Student: The target is the transcription elongation factor GreAB from Myxococcota, possibly a single domain of it: MTQAKLDKEALKQALVGLLSAERDTVREAQRATSEGVTHEDNRQESDKDMRSTEASYLARGQAARAQALEEDVNKVRAMALRKFREDSPIGISAVVELVVDGAQERLVWLAPAGGGSELEQAGQLIHVVTPPSPLGRLLLGAHVGDLFDLETPGKSEEIEIRAVQ

The starting minibinder is: SKYDEDPYTPEETAELYAKGGDPSKELRKKLAGTDDIAEKRRLVEAVAAEHGLDLEAFKGFVRTRLYKMFRRRRAALETVDEMMA

This is the structural model for those sequences.
Amino acid sequence: MTQAKLDKEALKQALVGLLSAERDTVREAQRATSEGVTHEDNRQESDKDMRSTEASYLARGQAARAQALEEDVNKVRAMALRKFREDSPIGISAVVELVVDGAQERLVWLAPAGGGSELEQAGQLIHVVTPPSPLGRLLLGAHVGDLFDLETPGKSEEIEIRAVQ
Amino acid sequence: SKYDEDPYTPEETAELYAKGGDPSKELRKKLAGTDDIAEKRRLVEAVAAEHGLDLEAFKGFVRTRLYKMFRRRRAALETVDEMMA
Repeated sequence: MTQAKLDKEALKQALVGLLSAERDTVREAQRATSEGVTHEDNRQESDKDMRSTEASYLARGQAARAQALEEDVNKVRAMALRKFREDSPIGISAVVELVVDGAQERLVWLAPAGGGSELEQAGQLIHVVTPPSPLGRLLLGAHVGDLFDLETPGKSEEIEIRAVQ
Repeated sequence: SKYDEDPYTPEETAELYAKGGDPSKELRKKLAGTDDIAEKRRLVEAVAAEHGLDLEAFKGFVRTRLYKMFRRRRAALETVDEMMA
């Protein structure tokens, strides 16, 4: 079964939006944590010092996570969108139709960041997959018609590549 | 050619193992454990027997899947042809 042609620019903007929203949520949480630390006027030698130190560590971790999400947003925003033919190797920006265990259809998008995200377009659910992931490693450089086994904890799936766009 | 001598049509082969061919995945795991062609042939026969499958139909089904897996690896395709002989 051939899937409808997807609008990759719209998919890109949706993924940018998803990652940006997650980044903003983390930034808001980080700001709230930092305000709690800054609002403590009296630094004591006891339990209050330990609580301020823990909050400062949390805020730095949140800032680092927000920065990583910002980098992910930039990678997705900068991704070149390519068209793929059946005789071309699969690469970044490919939308790939898979058949799992001979029956179950799955639509994946090979993107530089946002792995694990799910997008929807034209009633189709699209799973974002990155090159370092188990499935991404198998897809990168593969061709339509290839078959392989994907091994994950407690599961072994037969994957056939049916189509690419 | 050997490809044309498959005793089952593609449809019959697909019907026989339509739900992902669990014996075929089992065989593929065992084949990875050896480079010896004689042992590979024994494994094909053993898995077919263990699951009560017609050997020639099972060979056709497995060969089709291995061809899809190895379509760009000529030496591997030669090994498939040898183990299914």

Where do they meet?

Tutor: At a largely acidic patch of target strands and loops. From binder helix 1, K25 pairs with target D101 and hydrogen-bonds to the S156 backbone, while R28 pairs with target D149 and E158. From helix 3, R65 and K68 form salt bridges with target E158 and E160 respectively, and M69 rests against target L147 and F148. In the following loop, R71 meets target G145 and D146, and R72 meets target H143. These structures are computed, and every effect on binding is a prediction from a model's assessment of the interface, not a measurement.

Student: What does R72D do in that binder loop?

Tutor: It is predicted to be neutral, so the parent sequence, the best design so far, stays unchanged. Arginine lies against target H143 and hydrogen-bonds to it, whereas aspartate finds no lasting partner. That contact appears dispensable.

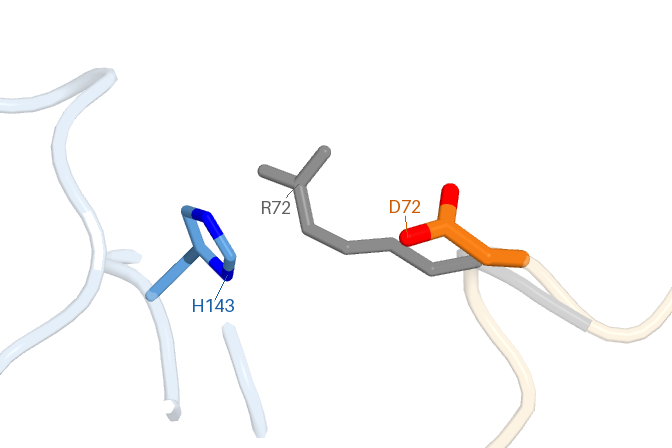
R72D beside target H143, with the old side chain gray, the new one orange and target residues blue. Dashes in these pictures mark polar contacts in a single prediction; the text goes by what most predictions agree on, which may be fewer bonds.

Student: What about K19R in helix 1?

Tutor: The variant scores about level with the parent sequence and is not kept. Neither side chain steadily contacts the target, and the positive charge is preserved.

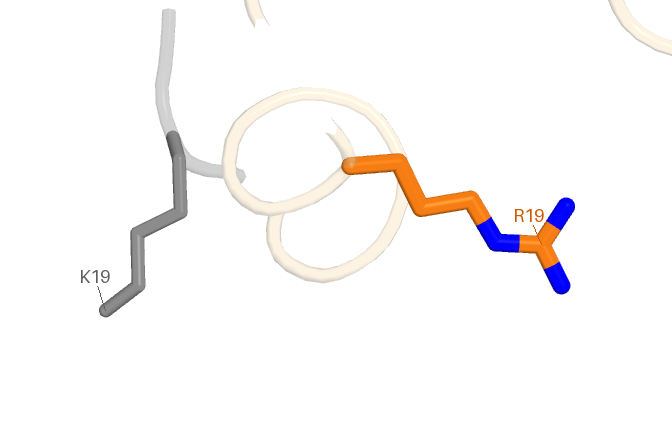
K19R, with the old binder laid onto the new pose and no target residue near enough to draw.

Student: And R28M, further along that helix?

Tutor: The modelled interaction gets much weaker, so R28 stays. Methionine is long but uncharged and cannot replace the salt bridges to target D149 and E158. The model no longer places the binder with confidence, which suggests that this charge pairing anchors it.

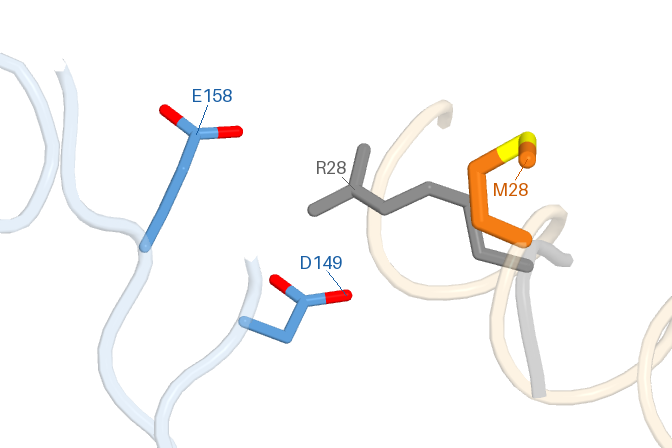
R28M laid onto the earlier pose, with target D149 and E158.

Student: Suppose K25R, R28L, M69T and R71A come together?

Tutor: That variant scores far below the parent sequence and is dropped. Its docking is uncertain. Leucine and alanine remove charges facing target D149, E158 and D146, threonine offers less nonpolar surface to target L147 and F148, and K25R reshapes the partner of target D101. Losing R28 might suffice, but the effects cannot be separated.

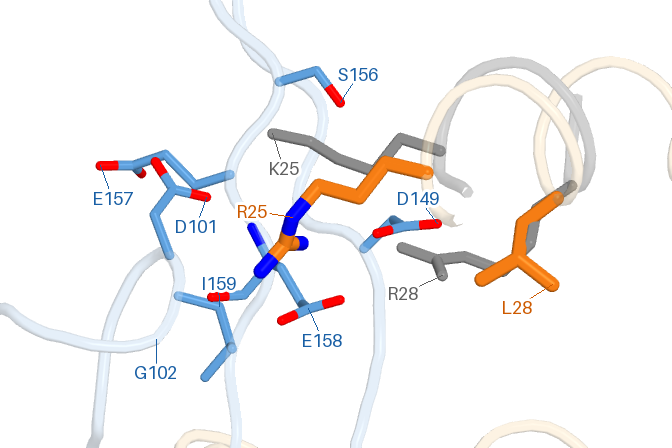
K25R and R28L laid onto the earlier pose, with target D101, D149, S156 and E158 among the residues drawn.

Student: How does A18N in helix 1 fare?

Tutor: It is predicted to be beneficial and joins the parent sequence. Neither alanine nor the more polar asparagine holds a contact with the target, so the contacts do not explain the gain.

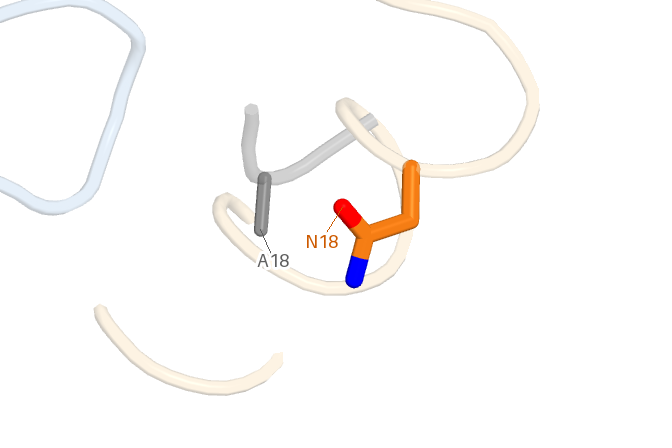
A18N, with the old binder laid onto the new pose and no target residue within drawing range.

Student: What happens with P10L, R28I, K29I and K68R?

Tutor: By the model, this variant is much less likely to bind, and it is discarded. No reliable pose emerges. Before, P10 had no steady partner, K29 only grazed target E151 and S156, and K68 engaged target L147 and E160. K68R preserves its charge, whereas R28I removes the one facing target D149 and E158, making it a plausible but unproven cause.

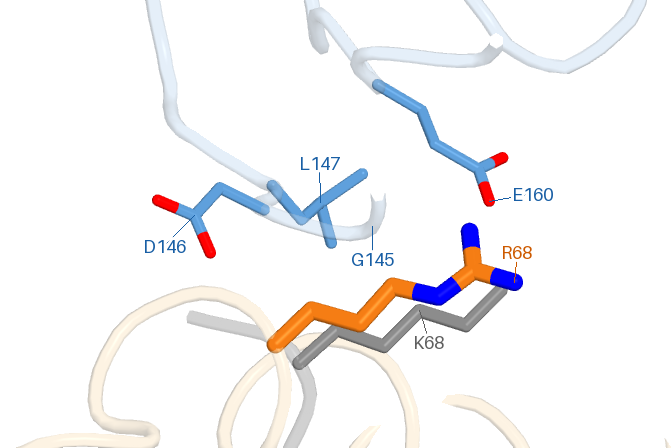
K68R laid onto the earlier pose, with target G145, D146, L147 and E160.

Student: And P10R alone, early in helix 1?

Tutor: It scores below the parent sequence, so proline stays. Proline has no steady target contact, while arginine brings its positive charge near target R162. A salt bridge that binder R72 makes with target D146 in the current parent sequence also disappears. Repulsion may contribute, though that is only an inference.

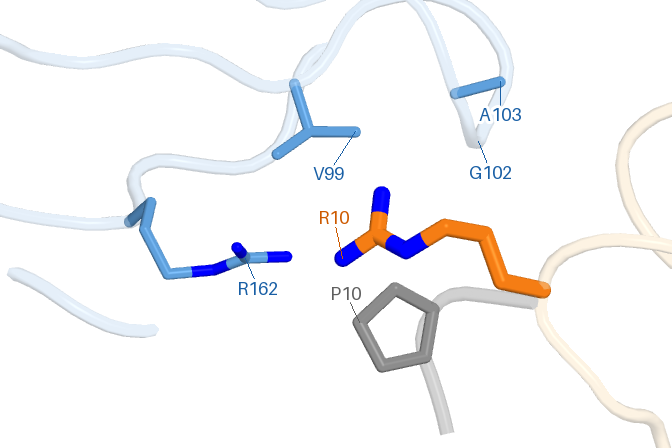
P10R with target V99, G102, A103 and R162.

Student: What about P10R with K19E and G20F in helix 1 and V44L in helix 2?

Tutor: The modelled interaction gets much stronger, and all four edits enter the parent sequence. R10 still sits near the like charge of target R162 but now also packs against it, as the flat ends of arginines can. Positions 19, 20 and 44 have no steady target contact before or after. They might adjust how the binder's helices sit, but no single edit can take the credit.

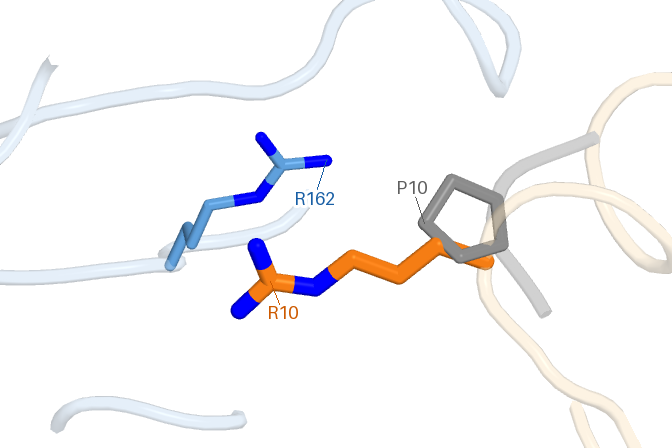
P10R with target R162.

Student: How about A14H, Y17Q, K25Y and R71Y?

Tutor: Together they are predicted to be strongly deleterious, and none is kept. In the parent sequence, A14 skims target G102 and A103, Y17 lies against target D101, G102 and E158, and K25 and R71 pair with target D101 and D146. The variant has no dependable placement. Losing positive charges and the ring at 17 could each matter.

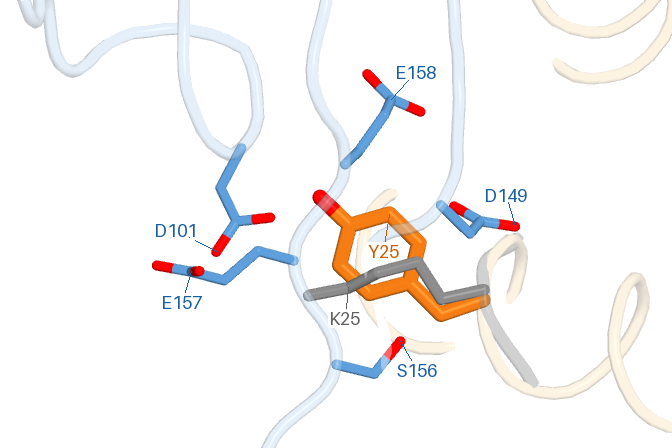
K25Y laid onto the earlier pose, with target D101, D149, S156, E157 and E158.

Student: What do R10P, K30R, A38D and R73N do?

Tutor: The variant scores about the same as the parent sequence, which stands. The restored proline gives up target R162 and just brushes G102. The other positions, in helix 1, helix 2 and the loop, lack steady target contacts either way. So R10 seems unnecessary, at least alongside these edits.

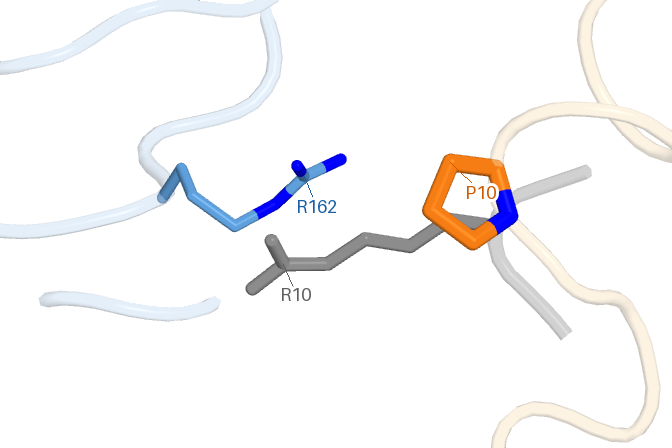
R10P with target R162.

Student: And R10L by itself?

Tutor: It scores far below the parent sequence, so R10 remains. The model cannot settle on a pose. Lost packing against target R162 is not a sufficient explanation, because proline also loses it in the previous variant. The contacts leave this result unexplained.

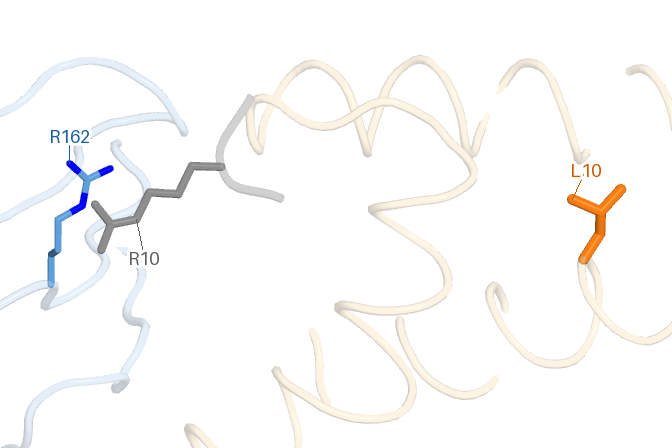
R10L laid onto the earlier pose, with target R162.

Student: Back in the loop, what does R72H do?

Tutor: The modelled interaction is essentially unchanged, and the edit is not adopted. Histidine trades the contact with target H143 for a hydrogen bond to D146, while binder R65 stops packing against target L147. As with R72D, the position looks tolerant.

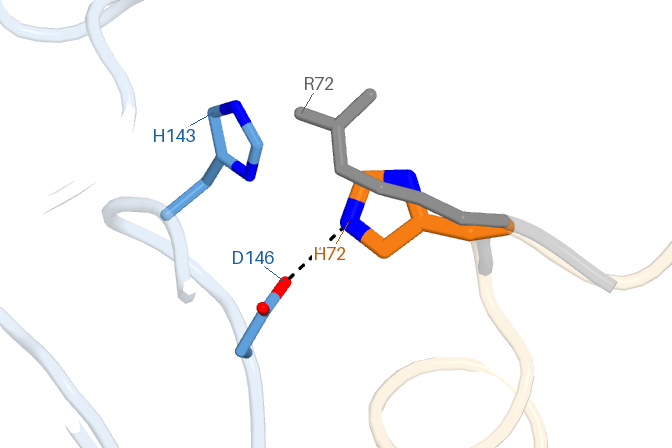
R72H with target H143 and D146.

Student: What about K29R in helix 1?

Tutor: The prediction is neutral, and lysine stays. K29 forms a salt bridge with target E151, whereas arginine only grazes E151 and S156. That bridge seems to add little, at least while the position stays positive.

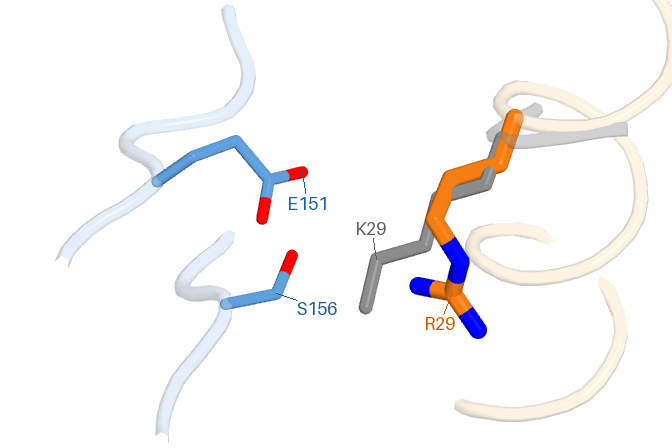
K29R with target E151 and S156.

Student: And M69R in helix 3?

Tutor: By the model, the variant is less likely to bind, so M69 is retained. Arginine still touches target L147 and gains salt bridges with D149 and E158, but loses F148. Elsewhere, binder R10 gains a bridge to target E105, while R65 loses its packing on target L147 and R72 its hydrogen bond to target H143. Extra charge pairs apparently cannot make up for methionine's fit on this nonpolar spot.

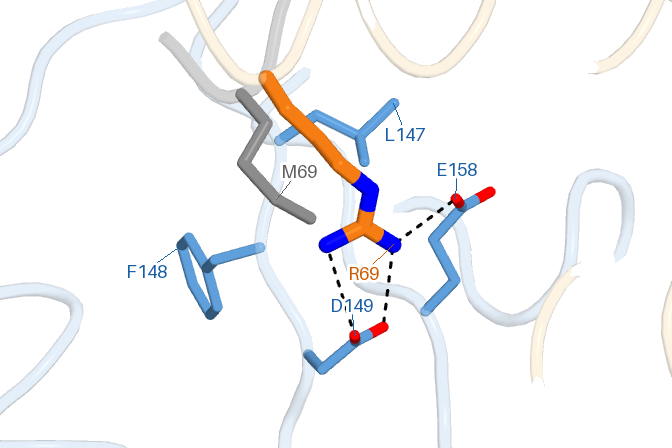
M69R with target L147, F148, D149 and E158.

Student: How does R72K compare?

Tutor: It scores roughly level with the parent sequence and is not carried forward. Lysine keeps the hydrogen bond to target H143 without the packing, and binder R65 again slips off target L147. Neither packing contact appears critical.

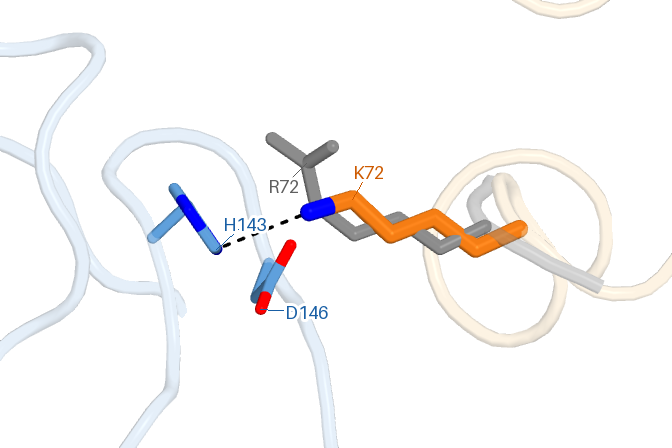
R72K with target H143 and D146.

Student: What happens with Y17R in helix 1?

Tutor: The modelled interaction gets weaker, so tyrosine stays. Arginine still touches target D101 and forms a salt bridge with E158, but loses the hydrogen bond to D101 and the packing against G102 and E158. Binder R10 also loses its packing on target R162, and R65 its bridge to target E160. A broad ring may suit this surface better than a flexible charged chain.

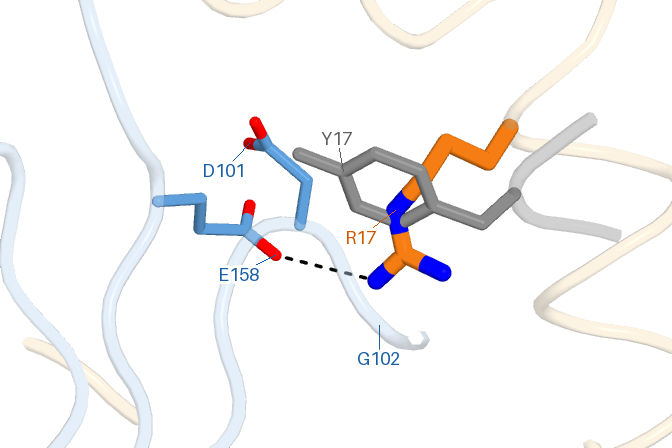
Y17R with target D101, G102 and E158.

Student: And A14Q, Y17I, R28K and K29E, all in helix 1?

Tutor: This combination is predicted to be strongly deleterious and is rejected. The binder's placement becomes uncertain. Y17I removes the ring, R28K offers target D149 and E158 less reach and fewer hydrogen-bond donors, K29E puts an acid by target E151, and A14Q adds bulk near target G102. Any of these could contribute.

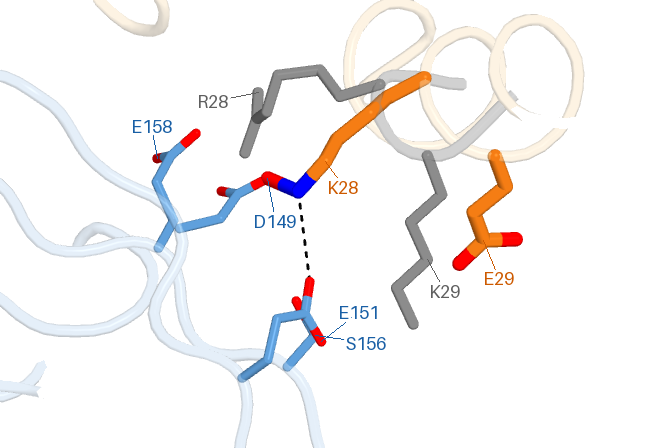
R28K and K29E with target D149, E151, S156 and E158.

Student: What does Y17F do?

Tutor: It is predicted to be neutral, and the parent sequence keeps Y17. Phenylalanine preserves the packing against target D101, G102 and E158 without the hydrogen bond, and binder R65 loses its contact with target L147. Taken with Y17R, this suggests that the ring matters more than the hydroxyl.

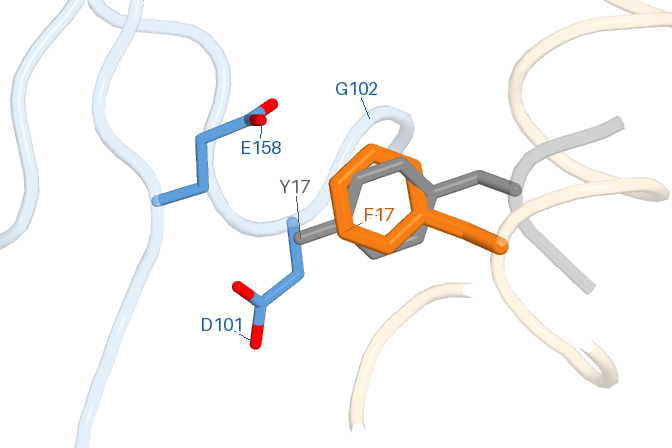
Y17F with target D101, G102 and E158.

Student: Which design is best overall?

Tutor: The one carrying P10R, A18N, K19E, G20F and V44L, which scores far above the start and has a confidently predicted interface: SKYDEDPYTREETAELYNEFGDPSKELRKKLAGTDDIAEKRRLLEAVAAEHGLDLEAFKGFVRTRLYKMFRRRRAALETVDEMMA

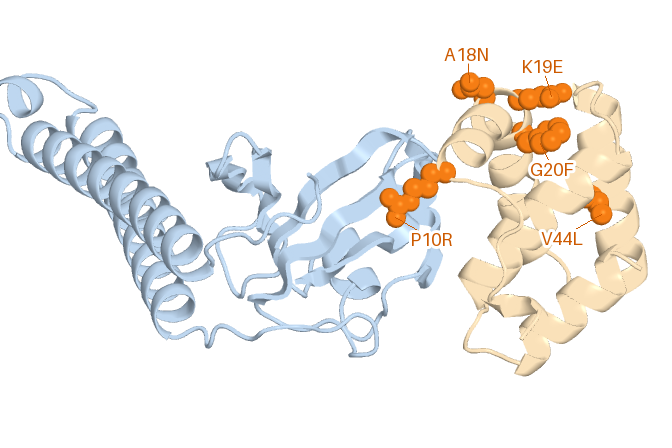
The final complex, with the target pale blue, the binder pale orange and side chains that differ from the start as orange spheres.

Student: So what does this target want from a binder?

Tutor: The predictions favor positive side chains facing its acids, together with well-fitted nonpolar packing. Single edits support arginine at binder position 28 for target D149 and E158, methionine at 69 for target L147 and F148, and an aromatic ring at 17 over target D101, G102 and E158. Binder K25, R65, K68 and R71 add salt bridges to target D101, E158, E160 and D146, though none is edited alone.

Binder position 72 accepts varied polar side chains, and 29 accepts lysine or arginine. The predictions also favor N18 and, as a group, R10, E19, F20 and L44, for reasons the contacts do not reveal. They argue against uncharged replacements for R28, leucine at 10, and arginine in place of the packing residues at 17 or 69, even where it makes a new salt bridge.